# A nanobody against a HicA family toxin

An asparagine in a short loop between two helical stretches marked the middle of this binding site, and all three binding loops (CDRs) of the starting nanobody reached it. The target was the type II toxin-antitoxin system HicA family toxin from Brachyspira intermedia. Every structure and outcome described here was computed, and none was measured at the bench.

Target sequence: MSKLILKDAKTIEKLLLLLELVQQRQKGSHAFYKHEDGRCTVITFHSSKVISRPLIRKILNEINLYVEEYNNLIEKL

Starting nanobody: EVQLVESGGGLVQTGDSLRLSCAASGSIKKVSVMAWFRQAPGKQRELVARVLKKPLIFYADFAKVRFTISRDTAKQTVYLQMSSLRPEDTAVYYCAVIKGTRDYWGQGTQVTVSS

A model of the two together, with the target as the first chain:
């Protein structure tokens, strides 16, 4: 059973760009990302704080990554 | 709605190769994940391989060397090329896709590897 690794918004953004989600717009601290296949998610940037576990889980569900796949990718970012 | 039909299973001998096919009917424009799973008798269903758009491919450890997943988007088909088959690969192999928030599964194709 893999534990979800927590990272800040800049690192999660690198993951989204790696997966070819493209920033559509940003409104204040909210940046909106979308993939050609219709997947989309939002990152909120707050002073380099680590994004909470529930919010990272929500992002993973929206981009269809298993926790293990995420952990493998994120360790190199 | 998506319907999935697996094919290509059968009885083979240790060391043989086999290619499984999974043909999708219905629209797969918004399909984000295509995957193969397998279930051996008395065991839990387990992931073999997944393909995401931005072609990222993930394999289970037992499959990394001997199996290759590929996708033909023009034909709406995903393949599993299996080589150096072993008796422990004996299982029903299932194709699965994710479209939106829904999972779709085929009925499975039996692969039996004899010694």
């Amino acid at each position: 059973m893999s534990k979800l690794i927590l990272k800040d918004a800049k690192t999660i953004e690198k993951l989204l760009l790696l997966l070819e989600l493209v920033q559509q717009r940003q409104k204040g601290s909210h940046a909106f990302y979308k993939h050609e296949d219709g997947r989309c998610t939002v990152i909120t940037f707050h002073s380099s704080k680590v994004i909470s576990r529930p919010l990272i889980r929500k992002i993973l569900n929206e981009i269809n990554l298993y926790v293990e796949e995420y952990n493998n990718l994120i360790e190199k970012l | 709605e998506v319907q999935l039909v697996e094919s290509g299973g059968g009885l083979v001998q240790t060391g043989d190769s086999l290619r499984l096919s999974c043909a999708a009917s219905g629209s797969i424009k918004k399909v984000s994940v295509m995957a193969w799973f397998r279930q051996a008798p008395g065991k839990q269903r387990e992931l073999v391989a997944r393909v995401l758009k931005k072609p990222l491919i993930f394999y289970a450890d037992f499959a990394k060397v001997r199996f290759t997943i590929s996708r033909d988007t023009a034909k709406q088909t995903v393949y599993l090329q299996m080589s150096s088959l072993r008796p422990e690969d004996t299982a029903v192999y299932y194709c699965a896709v994710i479209k939106g928030t829904r999972d779709y599964w085929g009925q499975g194709t039996q692969v039996t590897v004899s010694s």

Residues are numbered sequentially along each chain, without an antibody numbering scheme. The asparagine was the target's Asn64. Nearby, the target's Leu18, Leu19, Leu65 and Leu73 formed a nonpolar patch bordered by Glu20 and Glu69, while Glu36, Asp37 and Arg39 made a charged edge. Each candidate was built from the working design, meaning the best one so far, and compared with it.

## The leucine patch and the Asn64 loop

The first candidate carried two replacements in the binder's CDR2, Lys54Arg and Leu56Arg. Lys54 had only grazed the target's Glu20, whereas Leu56 had rested on its Leu19 and Leu73. The candidate was a poorer predicted binder and could not be placed reliably on the target. Putting a charge against leucines was a plausible cause, although the two replacements were not separated.

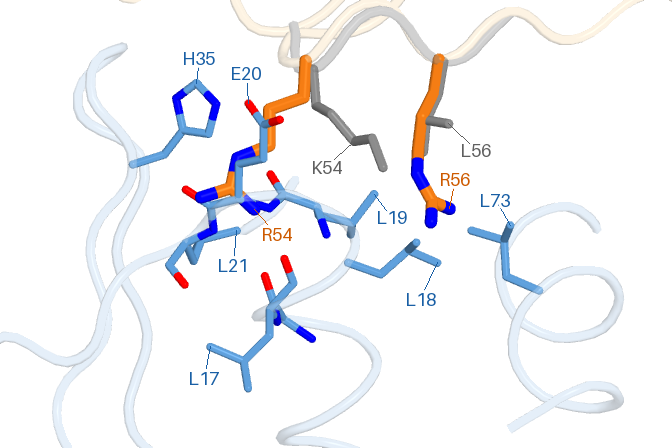
Leu56Arg and Lys54Arg are laid onto the earlier pose near target Leu19, Glu20 and Leu73, with old side chains gray, new ones orange and target residues blue. In every panel, a dashed line is a polar contact in that particular model; some don't hold up in repeat predictions, and the text doesn't count them.

Ile98Arg changed a CDR3 residue that had lain against the target's Asn64. This replacement was expected to hurt, and it gave no dependable pose from which to read contacts. A long, charged side chain may have fitted badly where a compact, nonpolar one had been.

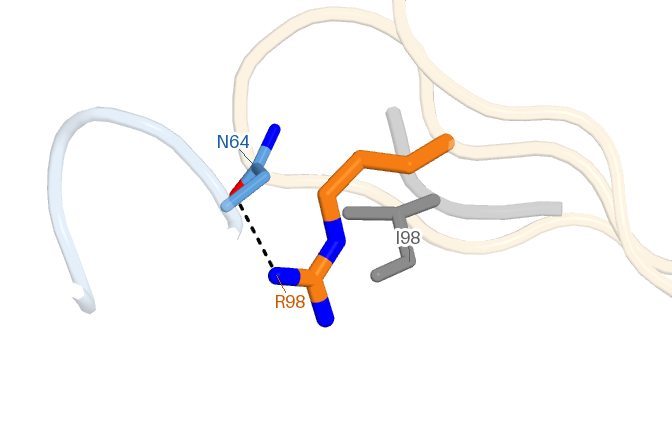
Ile98Arg is shown beside target Asn64.

In CDR2, Phe58His altered the ring that had covered the target's Glu69 and Leu73. The result was a poorer predicted binder whose position on the target was uncertain. Histidine is smaller and more polar than phenylalanine, so it probably made a weaker partner for the leucine and the carbon stem of the glutamate.

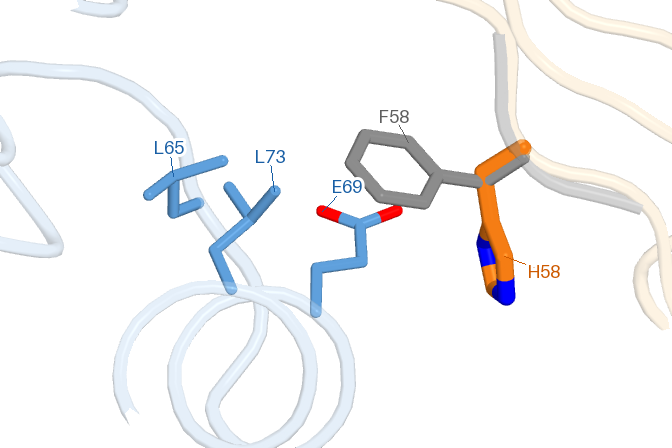
Phe58His is overlaid on the earlier pose with target Leu65, Glu69 and Leu73.

The next candidate paired Leu52Gln with Lys54Arg. The binder's Leu52 had met the target's Leu65, and Lys54 had brushed Glu20. Together the replacements were expected to hurt, and no trustworthy complex emerged. An amide facing a leucine would give up water without gaining a hydrogen-bond partner, which could explain the loss, though Arg54 may have contributed.

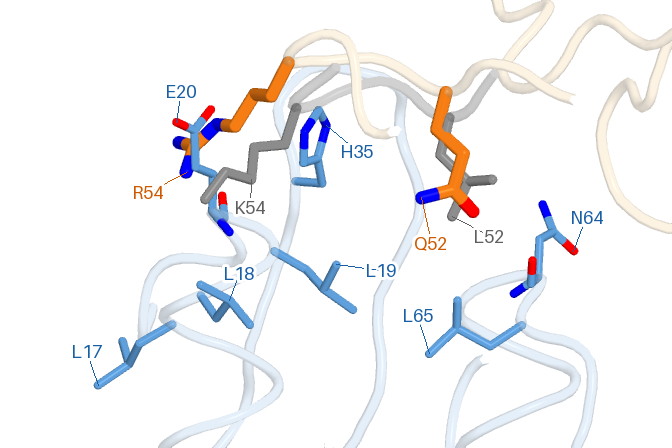
Leu52Gln and Lys54Arg are overlaid on the earlier pose near target Leu19, Glu20, Asn64 and Leu65.

Arg50Gly in CDR2 came with Ile98Tyr in CDR3. Arg50 had hydrogen-bonded to the target's Asn64 backbone and to Tyr66, leaned on that tyrosine, and formed a salt bridge with Glu69; Ile98 had touched Asn64. This candidate was a poorer predicted binder, with no reliable pose. Glycine could supply none of the arginine's side-chain interactions, but the bulky tyrosine might also have been responsible. The starting nanobody remained the working design.

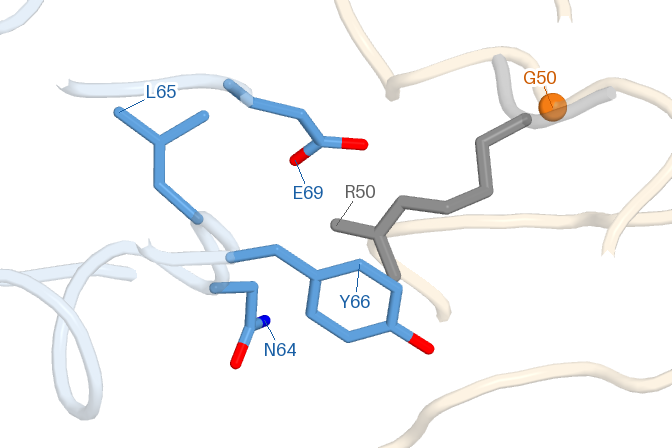
Arg50Gly is overlaid on the earlier pose with target Asn64, Leu65, Tyr66 and Glu69.

## CDR1 and the Asp37 loop

Ser32Gly removed a small CDR1 side chain that had touched the target's Arg39 and hydrogen-bonded to Asn64. The candidate was a far better predicted binder and became the working design. In place of the serine's contacts, Gly32 made a backbone hydrogen bond to the target's Asp37. Glycine takes little room and allows unusual backbone angles, so it may have let CDR1 settle closer to that loop. A side-chain hydrogen bond in a model is therefore no proof that the side chain is worth keeping.

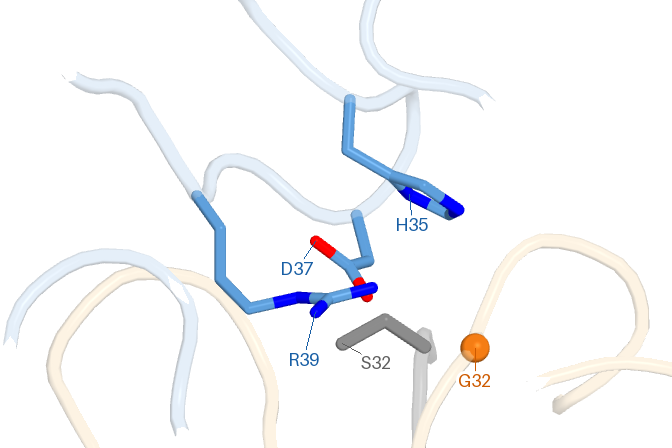
Ser32Gly is shown near target His35, Asp37 and Arg39, with the old binder laid onto the new pose.

## CDR2 near Leu18 and Glu20

With Gly32 in place, Lys54Gly removed a binder side chain that had no lasting contact with the target. The replacement was expected to hurt. Glycine made no lasting contact either, so the contacts did not explain the result; added flexibility in CDR2 was one possibility.

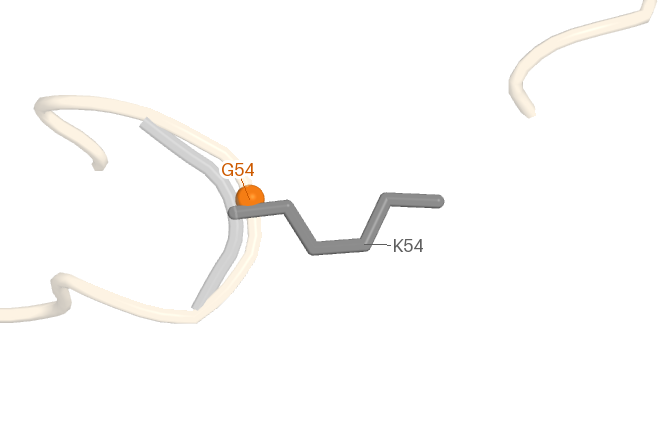
Lys54Gly is shown with no target residue close enough to draw.

Lys53Asn changed the neighboring binder residue, which had hydrogen-bonded to the backbone of the target's Leu18 and lain along Glu20 in a salt bridge. A poorer predicted binder resulted. Asn53 kept the hydrogen bond and still touched Glu20, but the salt bridge was gone, suggesting that the positive charge mattered here.

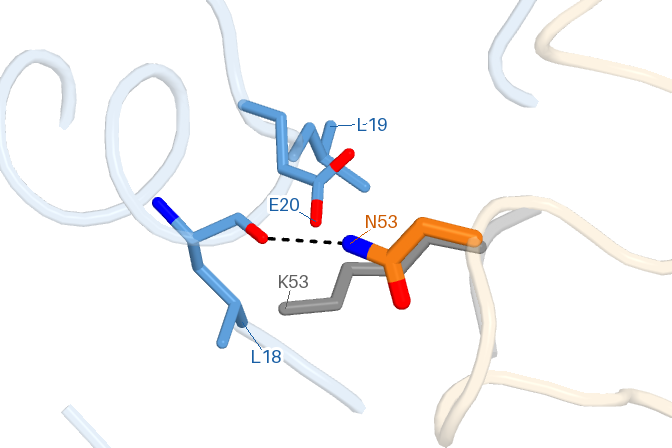
Lys53Asn is shown with target Leu18, Leu19 and Glu20.

Leu56Phe enlarged a binder residue that now sat against the target's Leu18 and Leu73. This was expected to hurt, although Phe56 reached the same leucines. The contacts offered no clear reason, but a broad, rigid ring may have matched the surface less well than an aliphatic side chain.

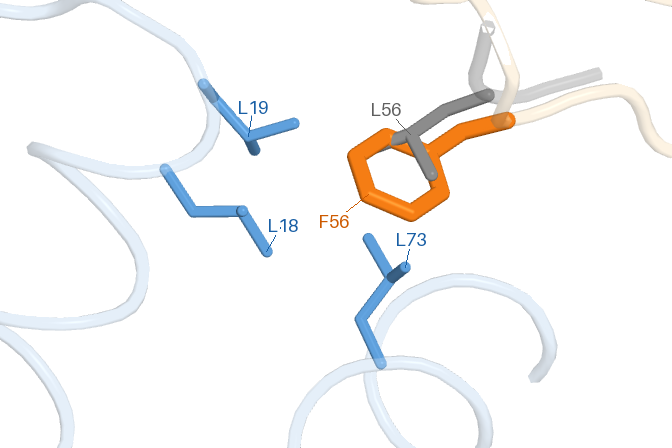
Leu56Phe is shown against target Leu18, Leu19 and Leu73.

## CDR3 and the Glu69 helix

Phe58Asp was combined with Gly100Asn. The binder's Phe58 had spread across the target's Glu69, Asn72 and Leu73, while Gly100 in CDR3 had shared a backbone-to-backbone hydrogen bond with Asp37. The candidate was a far poorer predicted binder and yielded no credible pose. Aspartate would remove the ring and bring negative charge close to Glu69, and asparagine might disturb the close backbone approach to Asp37. Either or both could have caused the loss.

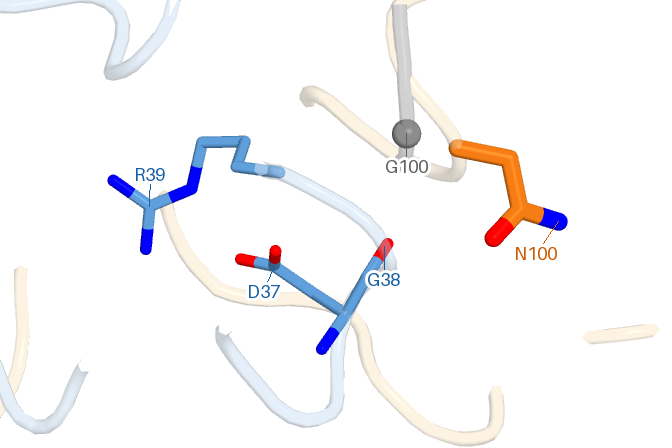
Gly100Asn is overlaid on the earlier pose beside target Asp37, Gly38 and Arg39.

Ile98Gln put an amide where the binder's isoleucine had contacted the target's Arg39 and Asn64. The replacement was expected to hurt. Gln98 still met Asn64 but no longer Arg39, and the binder's Arg50 lost a hydrogen bond to Asn64. Taken with Ile98Arg, this suggested that the position preferred a compact, nonpolar shape even though its target neighbors were polar.

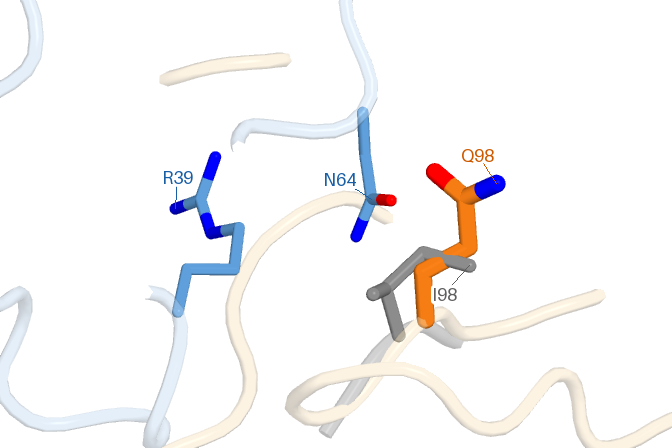
Ile98Gln is shown with target Arg39 and Asn64.

Leu52Val and Phe58Ser shortened two CDR2 side chains. Leu52 had rested on the target's Leu65 and Glu69, and Phe58 on Glu69, Asn72 and Leu73. The pair was expected to hurt greatly. Val52 only skimmed the target's Arg39 and Asn64, while Ser58 touched and hydrogen-bonded to Glu69 but left Asn72 and Leu73. The binder's Leu56 also exchanged its contact with Leu18 for one with Glu69. The new hydrogen bond apparently could not repay the lost nonpolar coverage.

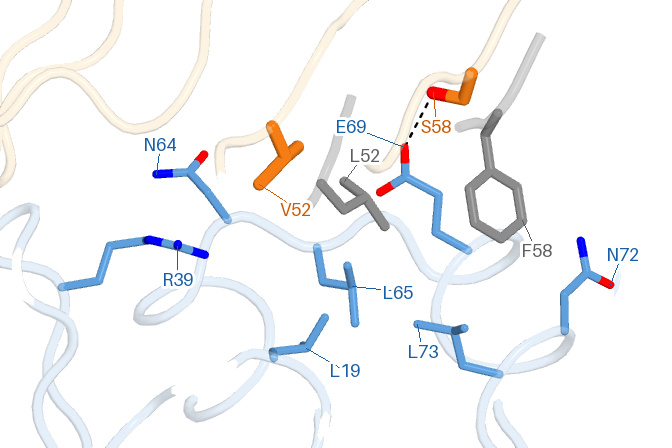
Leu52Val and Phe58Ser are shown with target Arg39, Asn64, Leu65, Glu69, Asn72 and Leu73.

## From Arg39 across to the leucines

Val33Ala in CDR1 accompanied Leu52Phe. Val33 had made only glancing contact with the target's Asp37, Arg39 and Asn64, while Leu52 had sat on Leu65 and Glu69. This was a far poorer predicted binder. Ala33 had no persistent contact, and Phe52 lay on the target's Leu19 and Leu65. The binder's Phe37, Leu47 and Phe58 gained contacts with the target's Tyr66, Glu69 and Glu68, respectively, but the hydrogen bonds from Gly32 to Asp37 and from Arg50 to Asn64 disappeared. Shrinking one side chain while enlarging another may have tilted the nanobody away from those polar partners.

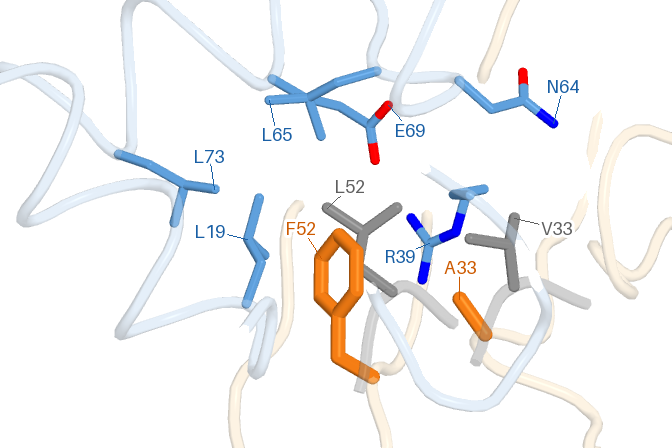
Leu52Phe and Val33Ala are shown with target Leu19, Arg39, Asn64, Leu65 and Glu69.

Val33Ile was paired with Thr101Gln in CDR3. Val33 had just reached the target's Asp37, Arg39 and Asn64, and Thr101 had held no steady contact. The replacements were expected to help, and both joined Gly32 in the working design. Ile33 now pressed against Arg39 and Asn64, while Gln101 lightly brushed the target's Arg39, Cys40 and Glu62. Isoleucine's extra carbon plausibly filled a gap, but neither replacement was tested alone, so the gain belonged to the pair.

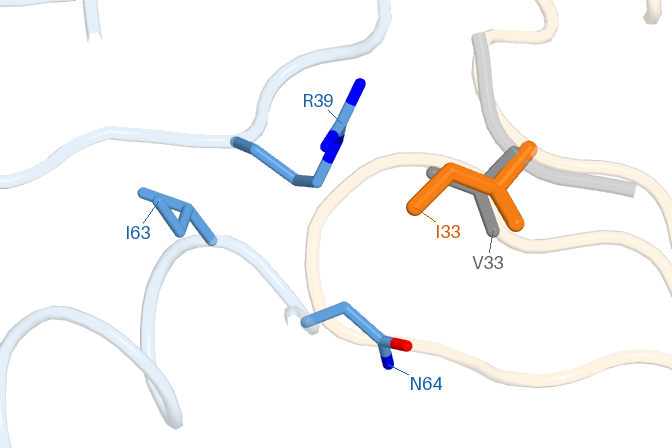
Val33Ile is shown beside target Arg39, Ile63 and Asn64.

Leu56Ile moved the branch point of the binder side chain lying on the target's Leu18 and Leu73. Predicted binding was essentially unchanged, and the working design kept Leu56. Ile56 met the same leucines, although the binder's Lys53 lost its hydrogen bond to the Leu18 backbone. The position seemed to tolerate an aliphatic residue of the same size better than it had tolerated a ring.

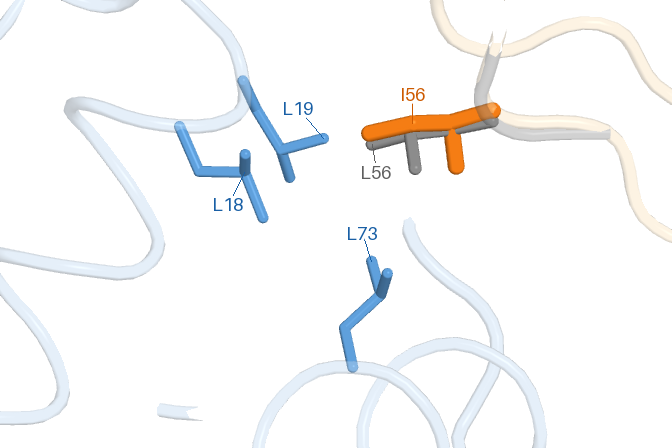
Leu56Ile is shown against target Leu18, Leu19 and Leu73.

Ile33Val restored the original CDR1 valine, alongside Leu52Met. Ile33 had contacted the target's Arg39 and Asn64, and Leu52 had nestled among Leu19, Leu65 and Glu69. The combination was expected to hurt badly and was not kept. Val33 scarcely reached Arg39, and Met52 only grazed Leu19, Asn64 and Leu65. The binder's Lys53 left the target's Leu18 and Glu20 for a salt bridge with Glu36, while Lys54 came against Glu20. Looser packing at both replaced positions may have allowed CDR2 to shift.

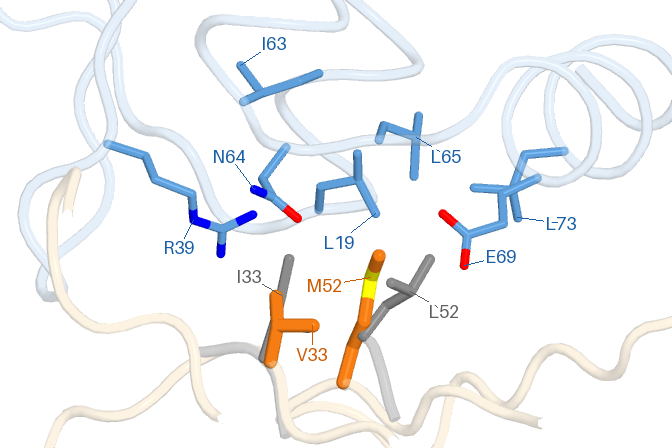
Leu52Met and Ile33Val are shown with target Leu19, Arg39, Asn64, Leu65 and Glu69.

## The interface as a whole

The best design carried Ser32Gly, Val33Ile and Thr101Gln. It was a far better predicted binder than the starting nanobody, and its interface was modelled with moderate confidence.

Final nanobody: EVQLVESGGGLVQTGDSLRLSCAASGSIKKVGIMAWFRQAPGKQRELVARVLKKPLIFYADFAKVRFTISRDTAKQTVYLQMSSLRPEDTAVYYCAVIKGQRDYWGQGTQVTVSS

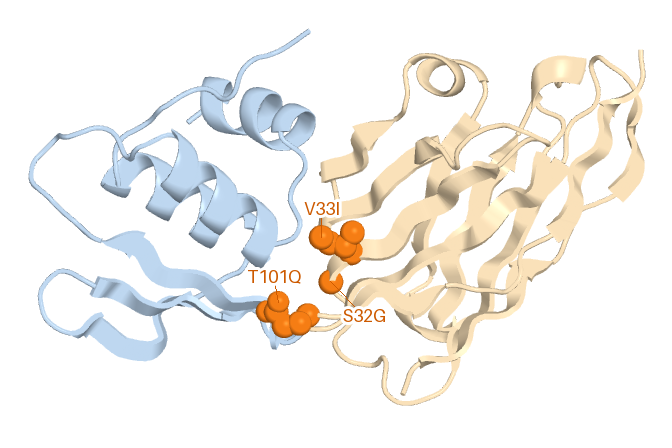
The final complex is shown with the target pale blue, the binder pale orange and the side chains that differ from the start as orange spheres.

At the target's Asp37 loop, the predictions favored a close backbone approach, with glycine at binder position 32. Gly100 bonded to the same residue, though its importance was never isolated. Around the target's Arg39 and Asn64 they favored branched, nonpolar side chains: Ile98 and, in company with Gln101, Ile33. Positive charge was favored where it had an acidic partner, with the binder's Lys53 facing Glu20 and, on less direct evidence, Arg50 linking Glu69 and Asn64.

Across the target's leucines and the Glu69 helix, the predictions favored a closely fitted nonpolar surface: leucine at binder position 52, leucine or isoleucine at 56, and phenylalanine at 58. The case for Leu52 rested entirely on paired replacements. They weighed against polar residues at 58 or 98, a larger side chain at 56, loss of the charge at 53 and glycine at 54, and against gaining new contacts at the expense of the hydrogen bonds to the target's Asp37 and Asn64.